User: The target is a DUF7878 domain-containing protein.

Target sequence: MLLTYDALDLTEVRGRAPVDVLAGVDAGFRVVDGDRVVYEDPSFPVVELAWSLLRWLDQPDRGDFVFDSMSFEEPGALTVRRQGAGWVFGSVFVPDVASDPVSWGEVERSVRAFTRRVTADLTAVGLDATDALRYPPAR

Starting minibinder sequence: MSPLDFFRVLLERWRRRASSSSSRRRRFSSASAGEHLIRWFRKQFPGYGDDPESERELRAAAAQ

In silico complex, binder last:
């Protein structure tokens, strides 16, 4: 699976605090299964998504991921749901399209590749990726 | 930045955008946005804002 985006749009970034980065950064976003686009949005909160996915991966149980975003009234702009022995990427906004099932190892690898790119791109524009993506700080 | 401070800044950003920003698929009705953000906050930060004073503060902030 490939979670990919175009250049970061920083026009709504008003400060450098975690809330400014999580809420203010958008990009054109796509979820791609081989040659097939499963979901796309021209202006998507890619930093919030990375943050939410990392918190999901840190959970002790492997529950379904349903993106519950501060920017979307309806949860599920991105979903990663167990289906049989595999996992399926989809969106509530495109209910008739879903990825082929993939292993958990592929889910984790795909998510971590995406979050590494978000980290690198935030750093390249002078924003503190660690401060944002690990918010709130460990106790 | 505490989670409560995070939430206050988030609401301020939302109010600013709702009054002047162009519409997108992510826009809310004014009636539902505050309730969504409170629900979202409680889910994301369990244990923060649980006391009656913090609860009133969250509700008062969202009602603005």
């Amino acid at each position: 699976m490939l979670l990919t985006y175009d250049a970061l749009d920083l026009t709504e970034v008003r400060g450098r605090a975690p809330v400014d980065v999580l809420a203010g950064v958008d990009a054109g976003f796509r979820v791609v299964d081989g040659d097939r686009v499963v979901y796309e949005d021209p202006s998507f909160p890619v930093v919030e998504l990375a943050w939410s996915l990392l918190r999901w991966l840190d959970q002790p149980d492997r529950g379904d991921f349903v993106f519950d975003s501060m920017s979307f009234e309806e949860p599920g702009a991105l979903t990663v749901r167990r289906q049989g022995a595999g996992w399926v990427f989809g969106s509530v906004f495109v209910p008739d399209v879903a990825s082929d099932p993939v292993s958990w190892g592929e889910v984790e690898r795909s998510v971590r590749a995406f979050t590494r790119r978000v980290t690198a791109d935030l750093t390249a524009v002078g924003l503190d990726a660690t401060d944002a993506l690990r918010y709130p700080p460990a106790r | 930045m505490s989670p409560l401070d995070f939430f206050r800044v988030l609401l301020e950003r939302w109010r600013r955008r709702a009054s002047s920003s162009s519409s997108r698929r992510r826009r809310f009705s004014s009636a539902s946005a505050g309730e969504h953000l409170i629900r979202w906050f409680r889910k994301q930060f369990p244990g923060y804002g649980d006391d009656p004073e913090s609860e009133r503060e969250l509700r008062a902030a969202a009602a603005q």

Every structure and binding outcome here is predicted rather than measured.

Is the design with R39V, Q44G and F45W worth pursuing for binding?

Reply: No, it is predicted to bind far worse, with no reliable placement on the target. In the parent sequence, binder Arg39 in helix 2 forms a salt bridge with target Asp68. Binder Gln44 and the loop residue Phe45 both rest on target Trp51. Valine cannot keep the salt bridge, glycine tends to loosen helices and tryptophan needs more room, so any of the edits could contribute.

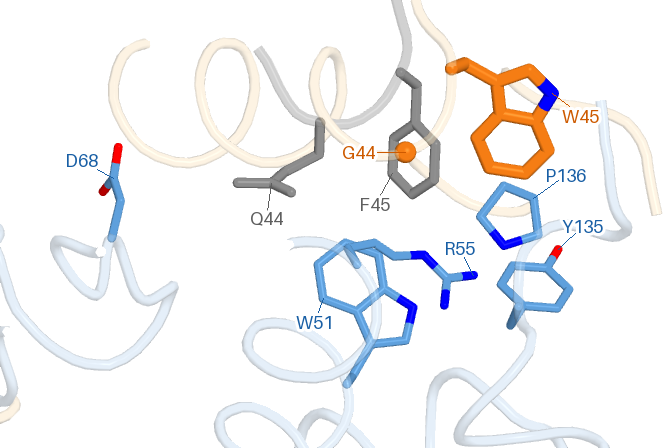
F45W and Q44G near target Trp51, Arg55 and Tyr135, with old side chains gray, new ones orange and target residues blue. Throughout, dashed lines are the polar contacts of just the one model drawn; only those that persist from model to model count as bonds in the text.

User: After R13K, R17F and H36L, how well does this binder bind?

Reply: Much less well, the prediction says, and its position becomes uncertain. In helix 1, binder Arg13 originally pairs with target Asp20, while binder Arg17 only grazes the surface. Binder His36 in helix 2 hydrogen-bonds to the backbone of target Ser69 and Phe72. Leucine's side chain cannot do that, which may be part of the cost.

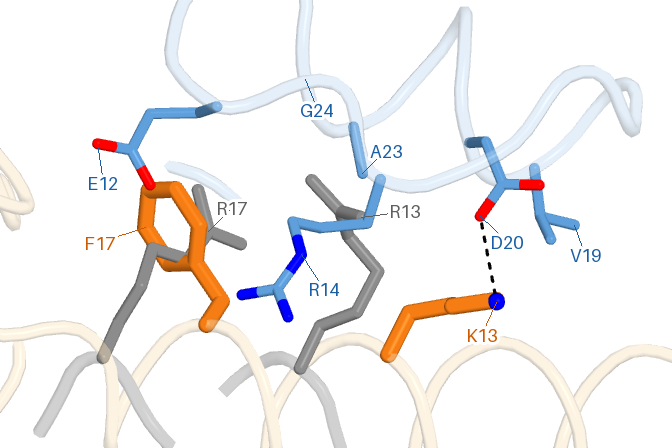
R13K and R17F near target Glu12, Asp20 and Ala23.

User: Is combining F6D, R13A and H36K neutral as far as binding goes?

Reply: No, it is predicted to be detrimental. In helix 1, binder Asp6 hydrogen-bonds to target Tyr135 but loses phenylalanine's contact with target Leu22. Binder Ala13 gives up the salt bridge, while Lys36 still bonds to the target backbone and adds a salt bridge with target Asp68. The new polar contacts may not repay putting a charge on a hydrophobic patch.

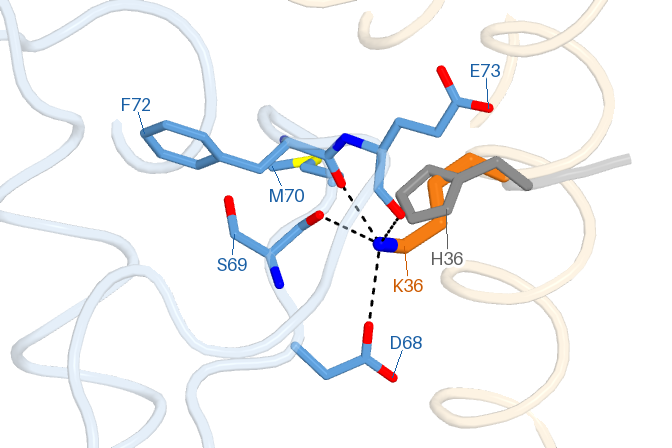
H36K near target Asp68, Ser69, Phe72 and Glu73.

User: Claim: the design with S2A and Q44K binds better than the parent sequence. Agree or disagree?

Reply: Disagree; predicted binding is far weaker, and no dependable complex emerges. In the parent sequence, binder Ser2 and Gln44 hydrogen-bond through their backbones to target Tyr135 and Arg55, respectively. The new residues could in principle do the same, so those bonds don't explain the drop.

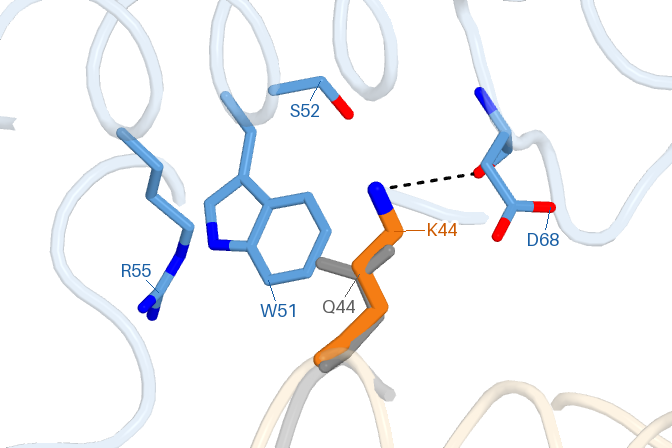
Q44K near target Trp51 and Arg55.

User: What do R24H, F28K and Y48D do to binding?

Reply: They sharply weaken predicted binding and leave the binding mode unresolved. In the binder's central loop, Arg24 originally hydrogen-bonds to target Ser43, and binder Phe28 lies against target Ser71, Phe72 and Glu73. Lysine may suit that spot less than a hydrophobic side chain does. Binder Tyr48 in helix 3 has no lasting target contact, so any effect there is probably indirect.

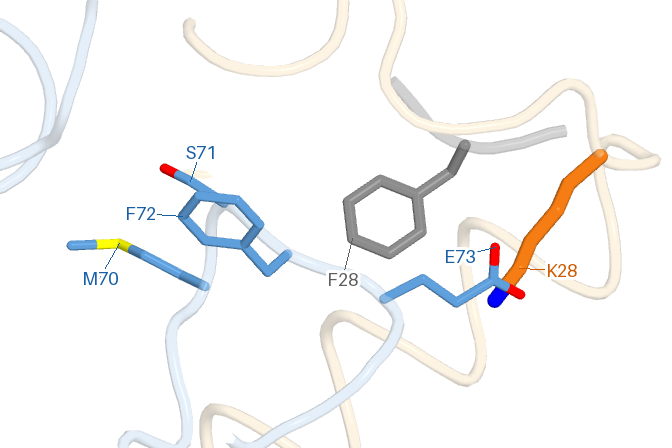
F28K, overlaid on the parent sequence's pose, near target Ser71, Phe72 and Glu73.

User: Is the design with F6Y, L10D and R17K worth pursuing?

Reply: No, it is expected to bind much worse, and its contacts cannot be assigned. All three edits fall in helix 1. In the parent sequence, binder Phe6 covers target Val19, Leu22 and Tyr135, and binder Leu10 meets target Val19 and Met70. Aspartate is costly to bury against such nonpolar groups, making L10D a plausible but unisolated cause.

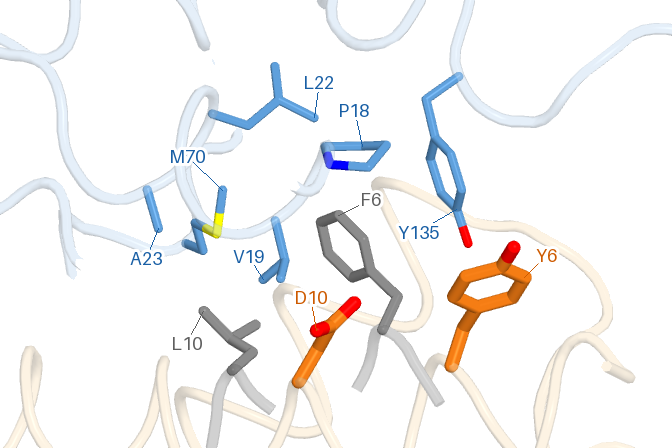
F6Y and L10D, overlaid on the parent sequence's pose, near target Val19, Leu22 and Met70.

User: After H36W and W40M, how well does this binder bind?

Reply: Far less well, by a prediction that finds no convincing fit. In helix 2, binder Trp40 originally sits against target Trp51, Asp68, Ser69 and Met70 and hydrogen-bonds to the Asp68 backbone. Methionine lacks both the broad ring and its hydrogen-bond donor. Tryptophan may also be too bulky to reproduce the bonds of binder His36.

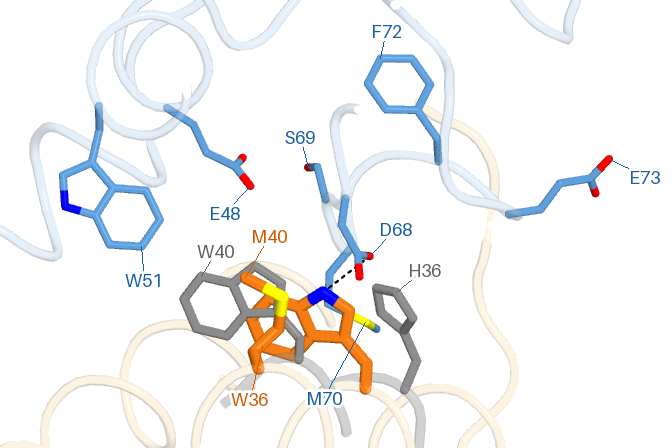
H36W and W40M near target Trp51, Asp68, Ser69 and Met70.

User: Are F6Y, R13I and Q44N together a neutral change?

Reply: No, they lower predicted binding. Binder Tyr6 touches target Pro18 instead of Leu22, and binder Ile13 trades arginine's polar bonds for contact with target Ala23. Binder Asn44 stays on target Trp51 but loses the backbone bond to target Arg55. Binder Arg16 gains a salt bridge with target Glu12, apparently too little to compensate.

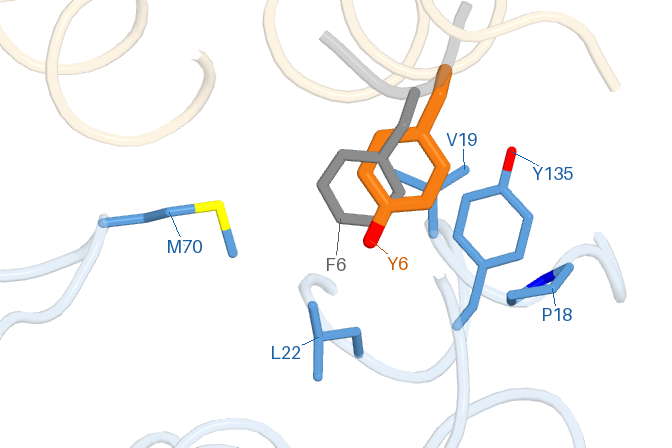
F6Y near target Pro18, Val19, Leu22 and Tyr135.

User: Claim: L10E, R25S and Q44M make a better binder than the parent sequence. Agree or disagree?

Reply: Disagree; modelled binding is far worse, without a trustworthy bound structure. Binder Glu10 would put a charge where leucine meets target Val19 and Met70, a likely penalty. Binder Met44 also replaces the glutamine resting on target Trp51, whereas binder Arg25 in the loop has no stable contact to lose.

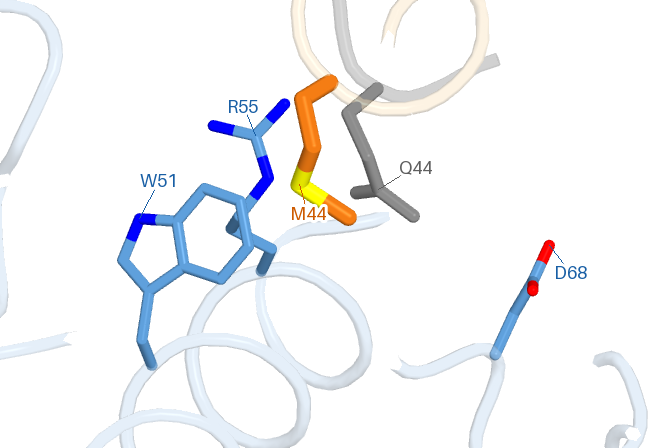
Q44M, overlaid on the parent sequence's pose, near target Trp51 and Arg55.

User: What do V9T and L10P do to binding?

Reply: They greatly weaken it in the prediction, and the binder finds no clear position. Binder Val9 and Leu10 both originally lean on target Val19. Threonine makes that contact more polar, and proline, lacking a backbone hydrogen-bond donor, probably distorts helix 1.

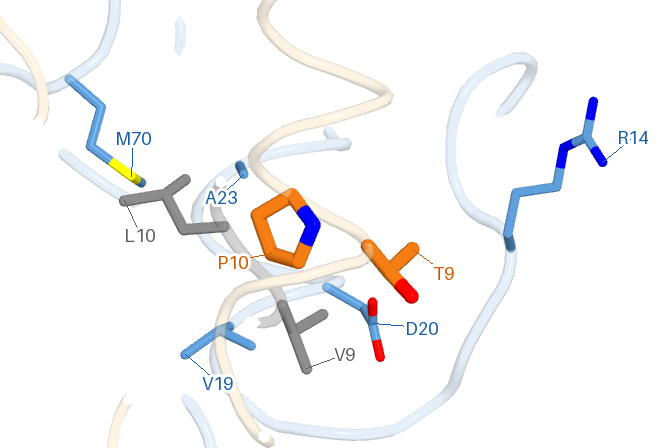
V9T and L10P near target Val19 and Met70.

User: Is the design with M1E, S32P and L37I worth pursuing?

Reply: No, computed binding is far poorer and the arrangement is uncertain. In the parent sequence, binder Met1 touches target Ala17, Val19 and Tyr135, a largely nonpolar surface that may disfavor glutamate. Binder Ser32 hydrogen-bonds to target Glu73, and binder Leu37 meets target Met70. Proline removes the serine hydroxyl and, like beta-branched isoleucine, could unsettle helix 2.

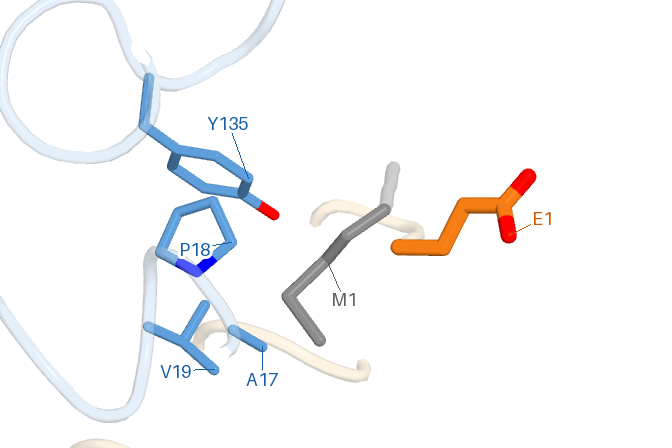
M1E near target Ala17, Val19 and Tyr135.

User: After R26S and R39D, how well does this binder bind?

Reply: It is predicted to bind less well. In the loop, binder Ser26 loses arginine's contact with target Phe72. Binder Asp39 loses the salt bridge to target Asp68 and now shares its charge. Other binder arginines pick up contacts, including Arg25 with target Phe72, which may soften the loss.

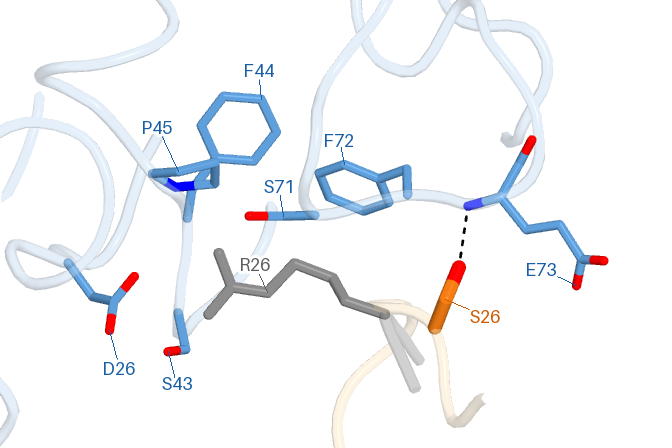
R26S near target Ser71, Phe72 and Glu73.

User: Is combining R13F, W14F and F28I neutral for binding?

Reply: No, it is predicted to be beneficial, and this design becomes the parent sequence. Binder Phe13 gives up arginine's polar bonds to lie against target Glu12, Ala23 and Gly24. Binder Phe14 reaches target Ala23, Met70 and Ser71, where tryptophan has no consistent contact. Binder Ile28 keeps phenylalanine's contacts and adds a backbone-to-backbone hydrogen bond with target Ser71.

Nearby, binder Arg26 gains a similar bond with target Glu73, and binder Arg17 and Arg24 form salt bridges with target Asp26 and Glu12, respectively. Closer helix packing and loop pairing seem to outweigh the loss of the binder's N-terminal hydrogen bonds to target Tyr135, though no single edit can take the credit.

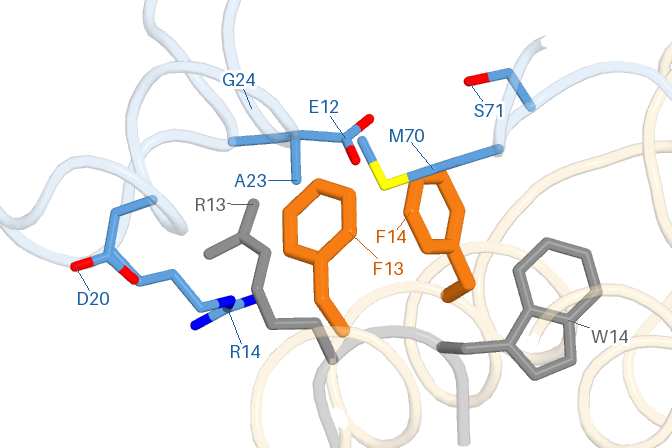
R13F and W14F near target Glu12, Ala23, Gly24 and Met70.

User: Claim: F13Y, I28N and R39Y improve on this parent sequence. Agree or disagree?

Reply: Disagree; the design is predicted to bind far worse. Binder Tyr13 adds hydrogen bonds to target Asp20 and the Arg14 backbone, but binder Phe14 loses target Ala23. Binder Asn28 lets go of target residues 71 to 73, and binder Tyr39 replaces the salt bridge to target Asp68 with a hydrogen bond. The lost packing and charge pairing probably outweigh the gains.

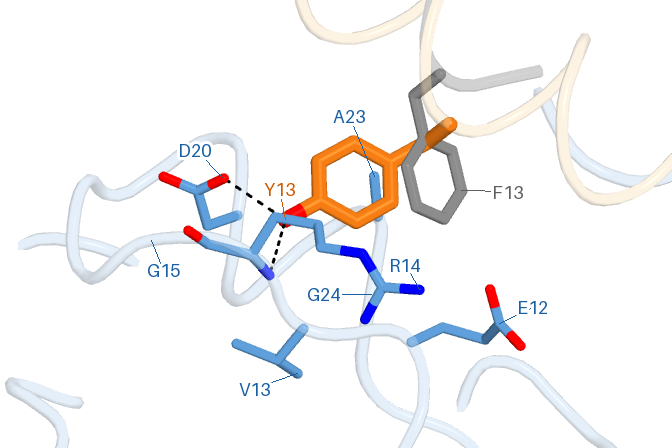
F13Y near target Arg14, Asp20 and Ala23.

User: What do M1Y, R16K and R26M do to binding?

Reply: They weaken predicted binding severely. Binder Tyr1 still touches target Val19, and binder Lys16 keeps a like charge near target Arg14. Binder Met26 stays on target Phe93 but loses the backbone bond with target Glu73, while binder Ile28 no longer packs against target Ser71. A looser loop may contribute, but these modest shifts don't fully explain so large a drop.

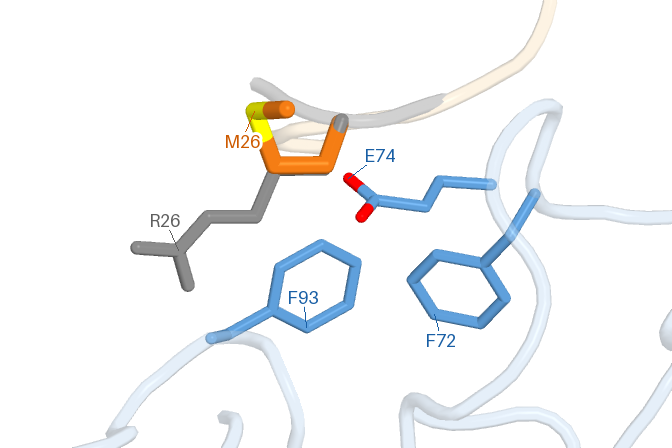
R26M near target Phe72, Glu74 and Phe93.

User: Is the design with M1F, R27N and F45Y worth pursuing?

Reply: No, it is expected to bind much worse. In the parent sequence's loop, binder Arg27 forms a salt bridge with target Asp41, bonds to the target's Ser43 backbone and lies along its Ser71 and Phe72. Short, neutral asparagine loses nearly all of this, a plausible cause. Binder Phe1 also only brushes the target, and binder Tyr45 shifts from target Tyr135 and Pro136 to Pro137.

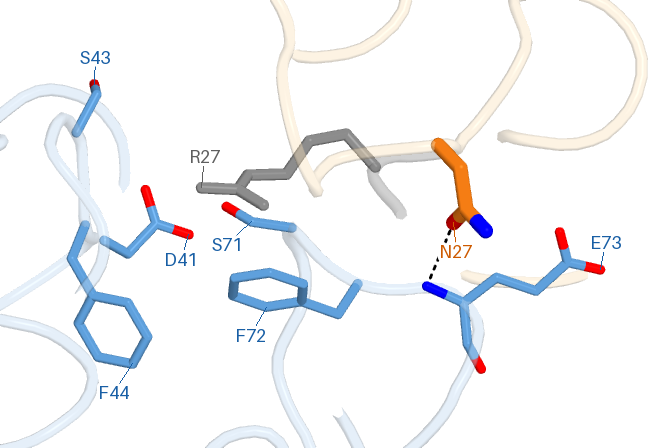
R27N near target Asp41, Ser43, Ser71 and Phe72.

User: After I28K and Q44E, how well does this binder bind?

Reply: Far less well, according to the prediction. Binder Glu44 keeps glutamine's contacts and adds a salt bridge with target Arg55. However, binder Lys28 loses target Ser71 and Phe72, retaining only Glu73, and binder Arg26 loses its hold on target Glu73 and Phe93. The weakened loop pairing probably costs more than the salt bridge returns.

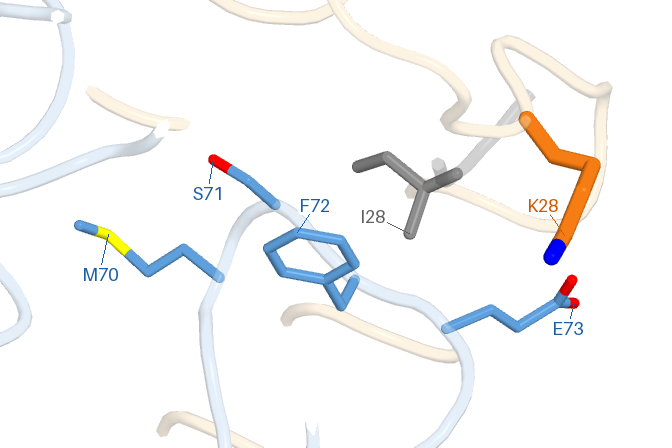
I28K near target Ser71, Phe72 and Glu73.

User: Are L10A and S20R together neutral as far as binding goes?

Reply: No, they improve predicted binding, and both are carried forward. Binder Ala10 only skims target Val19 and Met70, which leucine packs against, and binder Arg20 in helix 1, like the serine it replaces, has no persistent target contact. Binder Met1 regains contact with target Ala17 and Tyr135, including its backbone hydrogen bond. Small, helix-friendly alanine may let the helix settle better, but the contacts don't show which edit helps.

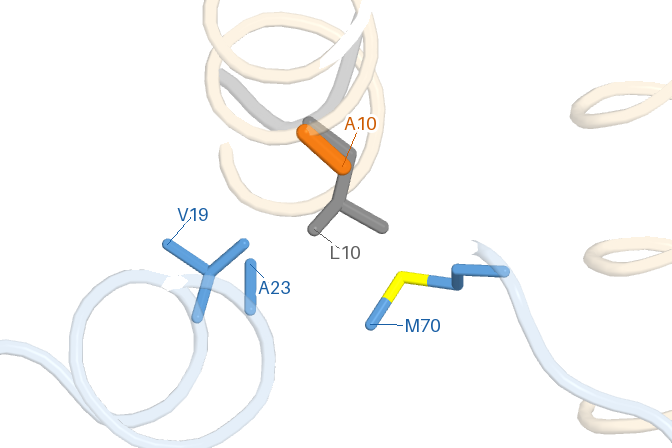
L10A near target Val19, Ala23 and Met70.

User: Which design is best overall?

Reply: The one carrying L10A, R13F, W14F, S20R and F28I. It is predicted to bind far better than the starting design, with a confidently modelled interface.

Final sequence: MSPLDFFRVALEFFRRRASRSSSRRRRISSASAGEHLIRWFRKQFPGYGDDPESERELRAAAAQ

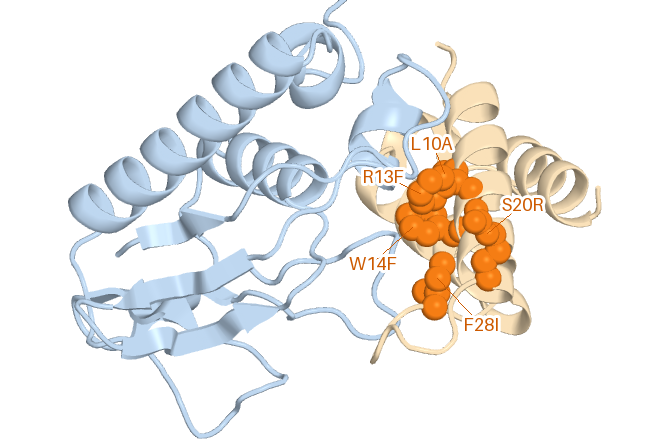
The final complex, with the target pale blue, the binder pale orange and side chains that differ from the start as orange spheres.

User: What does this target want from a binder?

Reply: The edits come in groups, so preferences at single positions are inferences. In binder helix 1, the predictions favor a nonpolar face: Phe6 against target Val19, Leu22 and Tyr135, binder Phe13 and Phe14 around target Ala23, and room for a small alanine at binder position 10.

In the central loop, they favor backbone pairing with target Ser71 and Glu73, supported by the binder's hydrophobic Ile28 and long Arg26. Binder Arg27 supplies the reach and charge for target Asp41, while binder Arg17 and Arg24 complement target Glu12 and Asp26.

Along helix 2, they favor keeping binder His36 and Trp40, whose rings both pack against target Met70 and hydrogen-bond to the nearby backbone. Binder Arg39 and Lys43 provide positive charge for target Asp68, and binder Gln44 and Phe45 cover target Trp51.

The predictions disfavor designs with acidic residues at binder positions 1, 6, 10 or 39, prolines in the contacting helices, a polar or charged residue at 28, or a short neutral one at 27. They also disfavor gaining a hydrogen bond or salt bridge while the loop loses its grip.